The target is the Death on curing protein (Doc toxin) from Cyanophyceae.

Target sequence: MSQVSWLESALSDIQRHIETLQKSAPDAVDEFAEVIIHAGNSLETFPKRYPVVRQNSVIRKMPVPFGKYGYCLYYVVSDDDVLILQVMHGRESSPY

Starting minibinder sequence: DDEEAREEVEELGKLLYRLQSAVPNDPSKIKLIIKVLREAKDELEMIKKEIEDEDLKEKYENAIEFADEIIEMFEDLLKEVEKEEKKKKKQ

All structures and binding effects here are model predictions, so experiments might show something different.

The first round places Lys35→Phe + Val36→Ile + Glu39→Asp on the binder's second helix; predicted affinity falls far below that of the starting design, which remains the incumbent. Originally, Lys35 forms salt bridges with target Asp79 and Asp81, Val36 rests on target Val76, and Glu39 hydrogen-bonds to target Ser78. The variant cannot be placed reliably on the target. Losing a positive charge beside two aspartates is a plausible cause, though the edits cannot be separated.

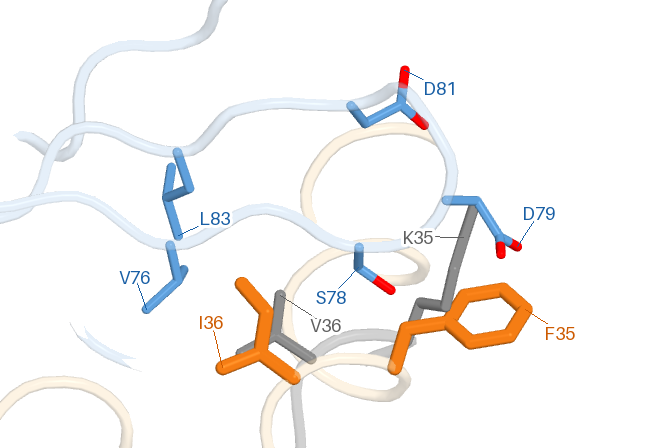
Val36→Ile and Lys35→Phe near target Val76, Ser78, Asp79 and Asp81, with old side chains in gray, new ones in orange and target residues in blue. Here and below, any dashes link polar atoms that lie close in one sampled model; the text follows the consensus of the predictions, so the two can differ.

In silico, Glu11→Leu + Leu15→Gln + Lys35→Arg should lower affinity sharply. On the incumbent's first helix, Glu11 pairs with target Arg54 and hydrogen-bonds to target Ser57 and the Val58 backbone, while Leu15 lies against target Leu85. No dependable complex emerges, but leucine cannot make glutamate's polar bonds, and glutamine is probably a poor partner for a nonpolar surface.

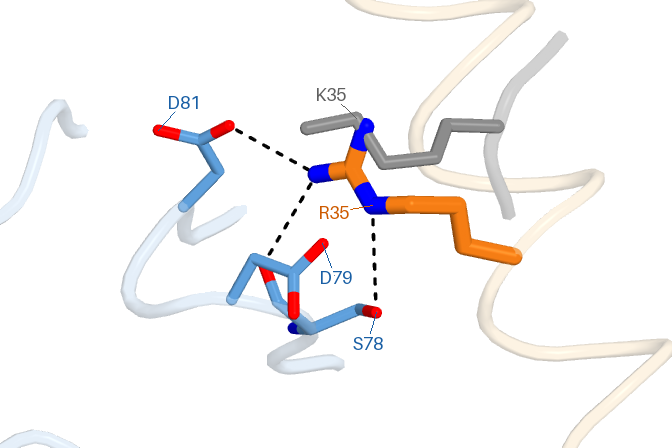
Lys35→Arg beside target Ser78, Asp79 and Asp81.

With Glu7→Leu + Lys35→Met applied, predicted binding is greatly reduced. Binder position 7, on the first helix, only grazes target Arg54 before and after. Met35 still lies against target Ser78 and Asp79 but forms no salt bridges, and binder Lys14 loses contact with target Tyr96. Methionine resembles lysine in reach, which suggests that the missing charge matters.

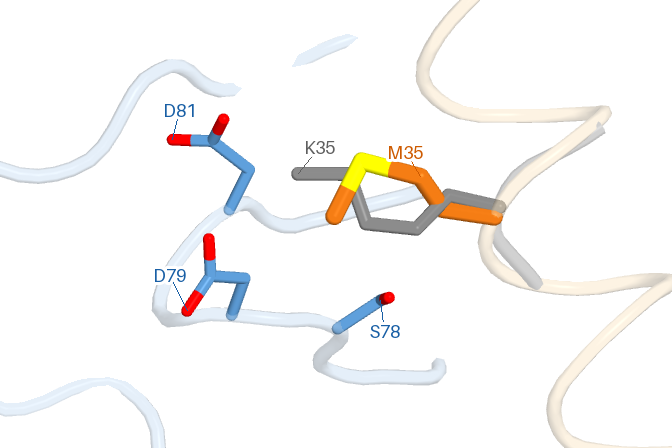
Lys35→Met beside target Ser78, Asp79 and Asp81.

The computed outcome of Glu7→Phe + Glu8→Asp + Arg18→Gly is a much less stable complex. Binder Glu7 and Glu8 sit at the fringe of the interface, whereas Arg18 lies across target Leu7, Ser9 and Gln86. The variant's placement is too uncertain to reveal new contacts. Glycine removes that side chain altogether and may also loosen the first helix.

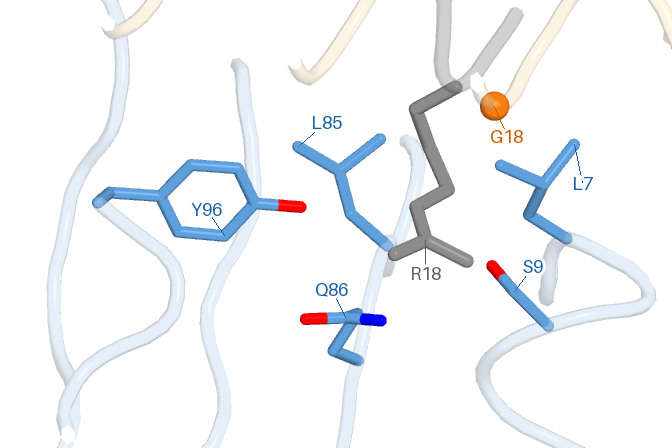
Arg18→Gly facing target Leu7, Ser9, Leu85 and Gln86.

What Glu11→Lys + Leu15→Trp does to modelled binding is weaken it severely. With no trustworthy bound structure, the explanation rests on the incumbent's contacts. Lysine would put a positive charge where glutamate pairs with target Arg54, and tryptophan may be too bulky for the space leucine occupies against target Leu85.

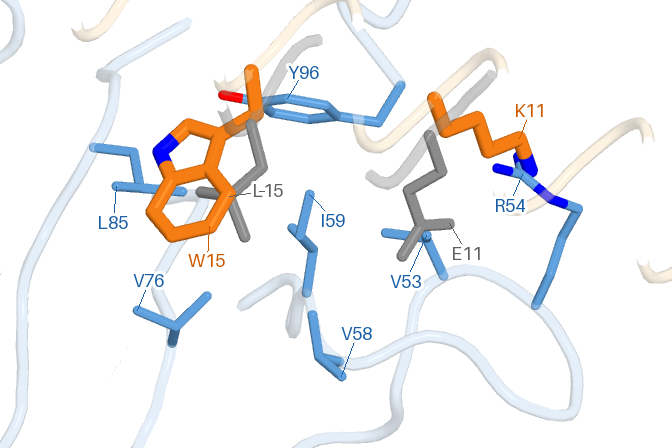
Glu11→Lys and Leu15→Trp laid onto the earlier design's pose, near target Arg54, Ile59 and Leu85.

Given Arg18→Leu + Lys29→Gln, the model expects improved binding. Leu18 keeps the contacts with target Leu7 and Gln86 and trades target Ser9 for Leu85, so a nonpolar side chain now meets both leucines. On the second helix, Gln29 retains the hydrogen bond to the backbone of target Trp6 and adds one to target Ser5. Either edit could supply the gain, and both are carried forward in the new incumbent.

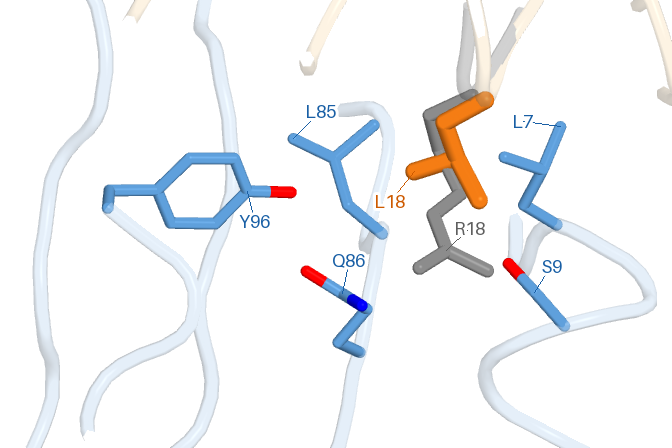
Arg18→Leu facing target Leu7, Ser9, Leu85 and Gln86.

The next round puts Gln29→Glu + Arg38→Lys on the binder; predicted affinity drops steeply relative to the incumbent. Glu29 loses the hydrogen bonds to target Ser5 and Trp6, and binder Lys14 leaves target Tyr96. Neither residue at binder position 38 engages the target consistently, so Glu29 is the likelier cause: it has glutamine's shape but carries a charge and lacks the amide's hydrogen-bond donor.

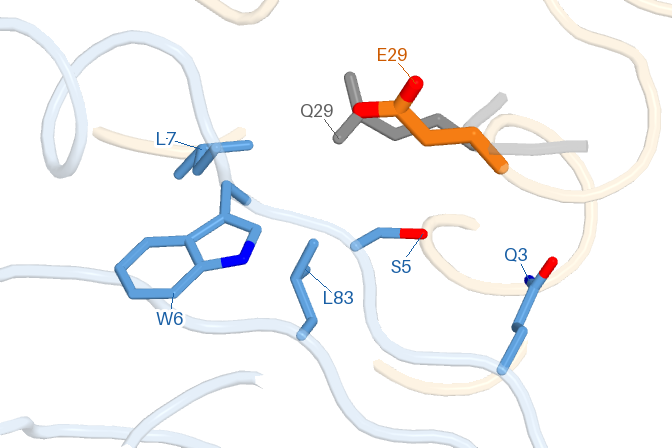
Gln29→Glu near target Gln3, Ser5 and Trp6.

By computation, Glu8→Tyr + Glu11→Trp + Leu19→Phe should lower affinity substantially. Trp11 covers target Ser57, Ile59 and Tyr96, but the salt bridge to target Arg54 and the hydrogen bond to Ser57 disappear, as does binder Lys14's contact with Tyr96. Binder Tyr8 stays peripheral. Phe19, on the first helix, reaches beyond target Leu7 to Leu83 and Leu85, and binder Gln29 and Ile33 also meet Leu83. The added packing apparently cannot repay the lost polar bonds.

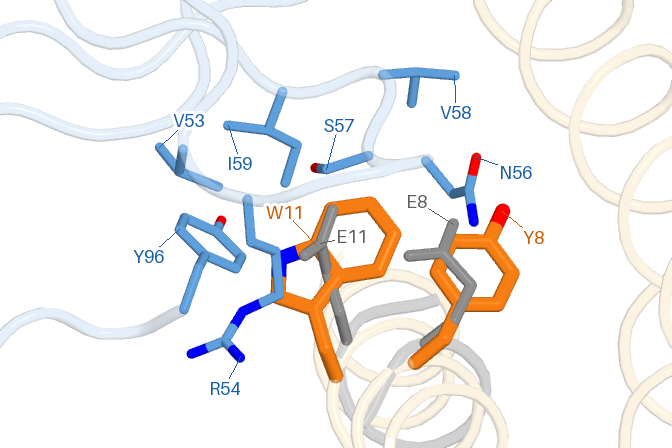
Glu11→Trp and Glu8→Tyr near target Arg54, Asn56, Ser57, Ile59 and Tyr96.

With Val23→Arg + Gln29→Tyr applied, binding is predicted to be roughly maintained, and the incumbent stays. Binder loop position 23 only brushes target Glu8 in either form. Tyr29 keeps the bond to the target Trp6 backbone and leans on target Ser5 instead of bonding to it. Binder Lys14 exchanges target Tyr96 for a hydrogen bond to the Pro95 backbone, while binder Leu18 parts from target Leu7 and Leu85. These shifts may offset one another.

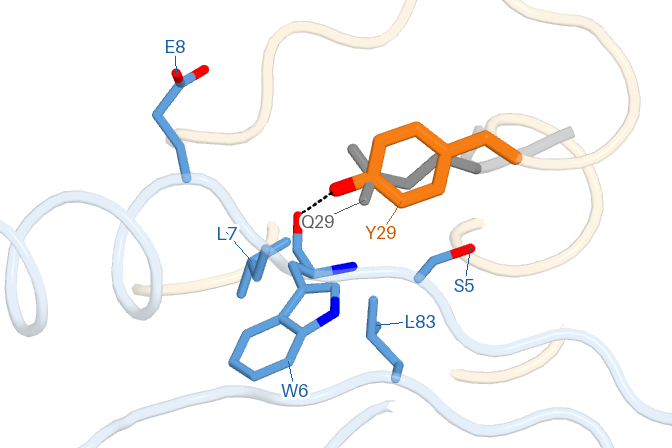
Gln29→Tyr near target Ser5, Trp6 and Leu7.

The modelled outcome of Glu7→Asp + Leu18→Asp is a strongly destabilized complex. Asp7 remains marginal to target Arg54. Asp18 gains hydrogen bonds to target Gln86 and Tyr96 but abandons the packing against target Leu7 and Leu85. Holding a carboxylate beside these leucines probably costs more in lost hydration than the new bonds return.

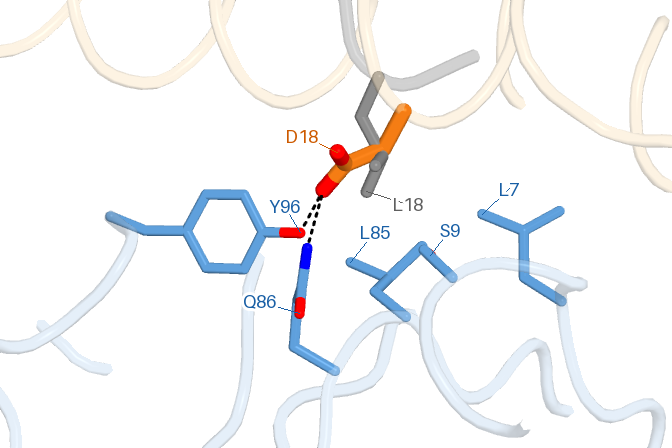
Leu18→Asp among target Leu7, Leu85, Gln86 and Tyr96.

What Glu11→Ile + Leu15→Ile does to predicted binding is weaken it greatly. Ile11 touches target Arg54 without a salt bridge and loses target Ser57 and Ile59. Ile15 shifts from target Leu85 to Ile59, and binder Lys14 moves from target Tyr96 to the Pro95 backbone. The result again suggests a need for glutamate's polar bonds, although the altered branching at position 15 may contribute.

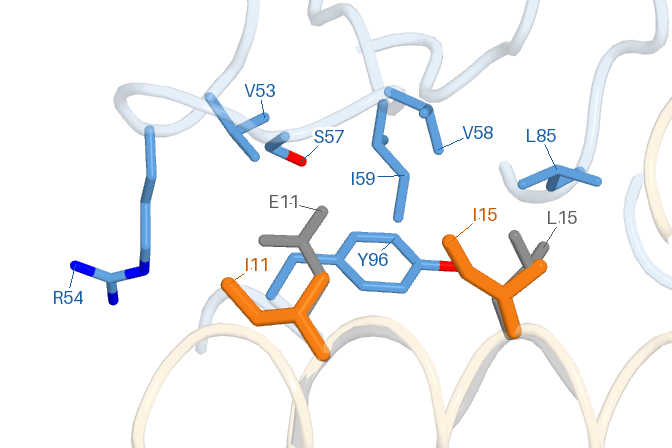
Glu11→Ile and Leu15→Ile near target Arg54, Ser57, Ile59 and Leu85.

Given Leu15→Met + Gln29→Glu, the model expects much diminished binding. It finds no convincing arrangement of the two chains, so the fate of the contact between binder position 15 and target Leu85 is unknown. Glu29 has already been seen to lose the bonds to target Ser5 and Trp6, so methionine need not be responsible.

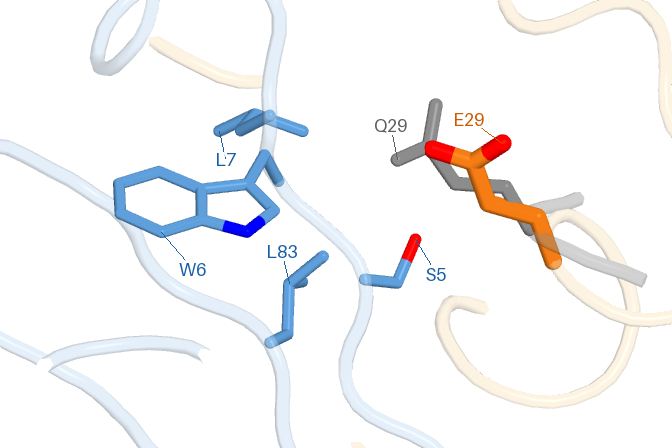
Gln29→Glu laid onto the earlier design's pose, near target Ser5 and Trp6.

Another round introduces Val23→Ser + Ser28→Gln + Lys35→Arg on the binder; predicted affinity rises relative to the incumbent. Arg35 preserves the salt bridges to target Asp79 and Asp81 and adds hydrogen bonds to the side chain and backbone of target Ser78, as its broad guanidinium group allows. Ser23 makes a backbone hydrogen bond with target Glu8, while Gln28, on the second helix, has no lasting contact. Binder Lys14 also gains the target Pro95 backbone, and binder Leu18 gains target Ser9.

The richer hydrogen bonding plausibly explains the gain, though no edit is isolated. It also suggests that the second round's loss arises at binder position 11 or 15. All three edits pass into the new incumbent.

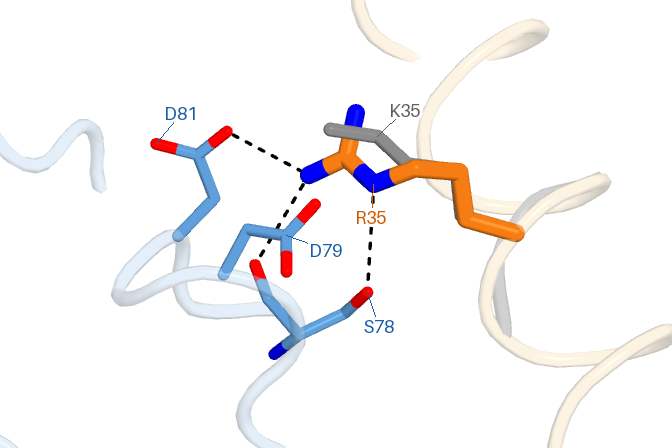
Lys35→Arg beside target Ser78, Asp79 and Asp81.

In silico, Ser21→Ala + Lys89→Ser should not appreciably alter affinity. These positions, on the binder's first and third helices, make no persistent target contact before or after. Binder Leu18 loses its contact with target Ser9, seemingly at little cost, and neither edit is retained.

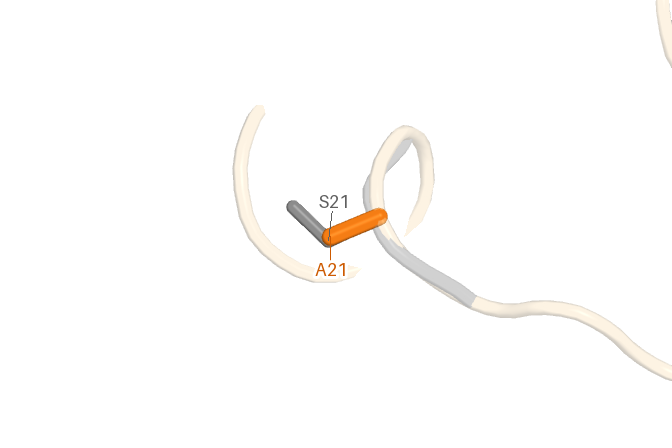
Ser21→Ala, with no target residue close enough to be drawn.

With Leu15→Ala + Leu18→Ala + Leu32→Met applied, computed binding is heavily reduced. In the incumbent, Leu15 and Leu18 share target Leu85, and Leu32, on the second helix, rests against target Asp81 and Leu83. The variant has no well-defined binding mode. The alanines probably leave the nonpolar patch poorly covered, and the methionine's own effect cannot be judged.

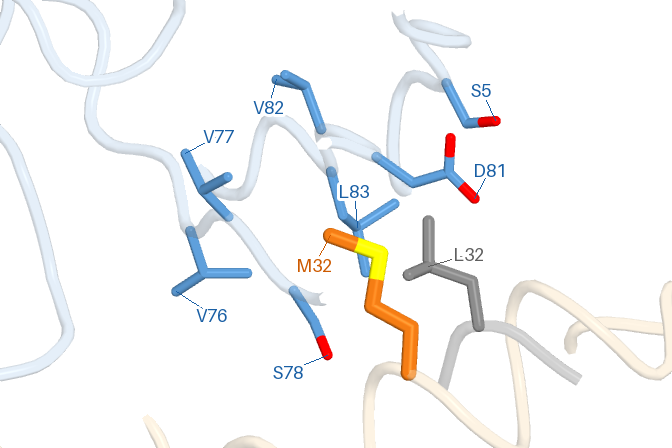
Leu32→Met near target Asp81, Val82 and Leu83.

The predicted outcome of Asp1→Asn + Glu7→Leu is a complex of about the same stability, and the incumbent stands. The binder's first residue has no regular partner on the target. Leu7 still lies against target Arg54 but gives up the salt bridge that Glu7 makes in this incumbent. That bridge thus appears dispensable, which points to Lys35→Met as the likelier source of the third round's loss.

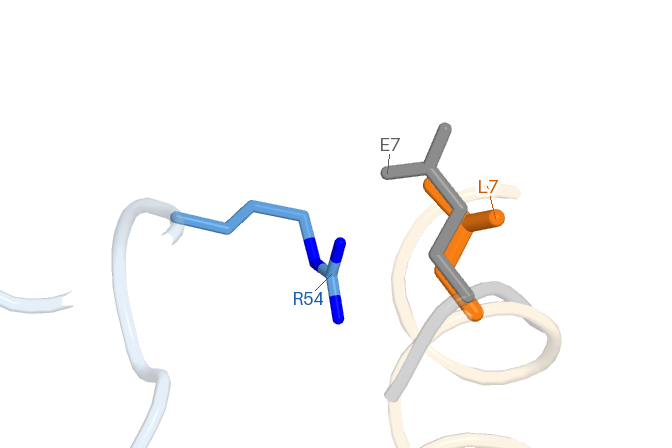
Glu7→Leu beside target Arg54.

What Leu32→Glu + Glu43→Val does to modelled binding is weaken it markedly. Glu32 stays against target Leu83 and hydrogen-bonds to the target backbone at Val82 and Leu83, while Val43, further along the second helix, remains peripheral. Binder Leu15 and Glu39 gain packing with target Ile59 and Ser78, but binder Leu18, Leu19 and Ser23 lose their respective contacts with target Ser9, Leu7 and Glu8. Accommodating the new charge may pull the binder away from that stretch of the target.

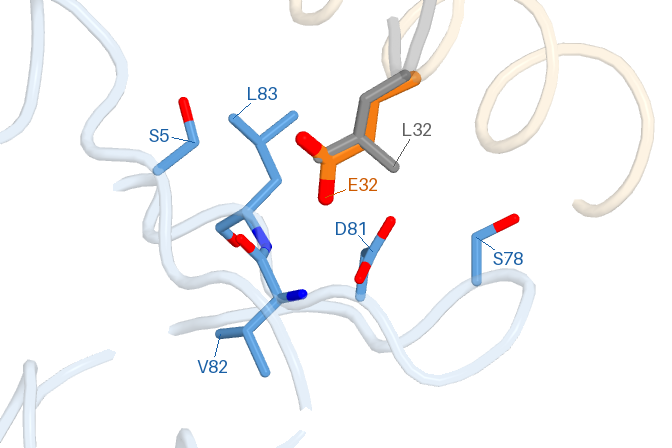
Leu32→Glu near target Asp81, Val82 and Leu83.

Given Glu11→Arg + Leu32→Tyr, the model expects severely diminished binding. No reliable complex is available to inspect. Arginine would be expected to repel target Arg54 and disrupt the bonds to target Ser57 and Val58, while tyrosine may crowd the site at target Asp81 and Leu83.

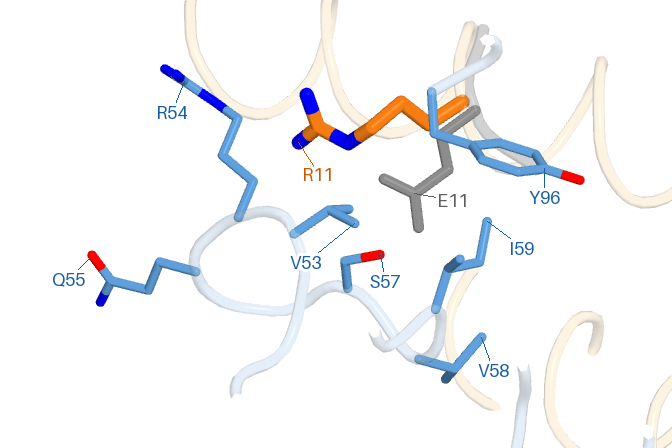
Glu11→Arg near target Arg54, Ser57, Val58 and Ile59.

The best design overall carries Arg18→Leu + Val23→Ser + Ser28→Gln + Lys29→Gln + Lys35→Arg. It is predicted to bind far better than the starting design, and its interface is modelled with confidence.

Final sequence: DDEEAREEVEELGKLLYLLQSASPNDPQQIKLIIRVLREAKDELEMIKKEIEDEDLKEKYENAIEFADEIIEMFEDLLKEVEKEEKKKKKQ

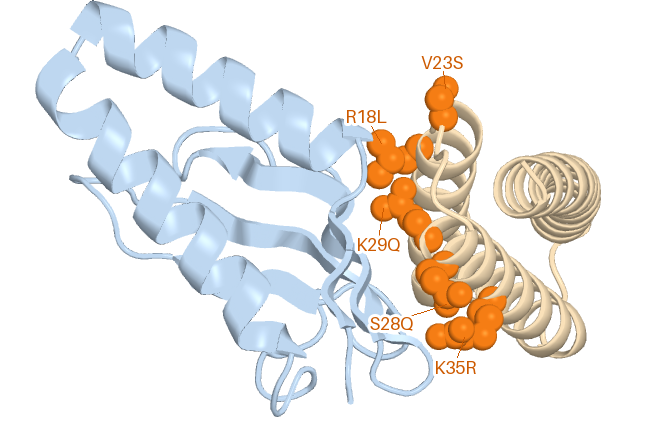
The whole final complex, with the target in pale blue, the binder in pale orange and side chains that differ from the start as orange spheres.

The predictions favor a nonpolar center flanked by complementary charges. Binder leucines 15, 18, 19 and 32, together with Val36, cover target Leu7, Val76, Leu83 and Leu85. Binder position 11 is best kept as glutamate, which engages target Arg54, Ser57 and the Val58 backbone; every variant replacing it fares far worse, though always with other edits present. Binder position 35 appears to need a positive side chain for target Asp79 and Asp81, with arginine also bonding to target Ser78. Binder position 29 suits a residue able to hydrogen-bond to the target Trp6 backbone, such as glutamine or tyrosine, and the backbone bond between binder Ser23 and target Glu8 may add support.

The predictions disfavor acidic residues at binder positions 18, 29 and 32, loss of the charge at 11 or 35, and very small side chains over the target's leucines. Binder positions 1, 7, 21 and 89 seem more tolerant. Extra packing or hydrogen bonds are not expected to help when they come at the expense of the central leucines or the principal salt bridges.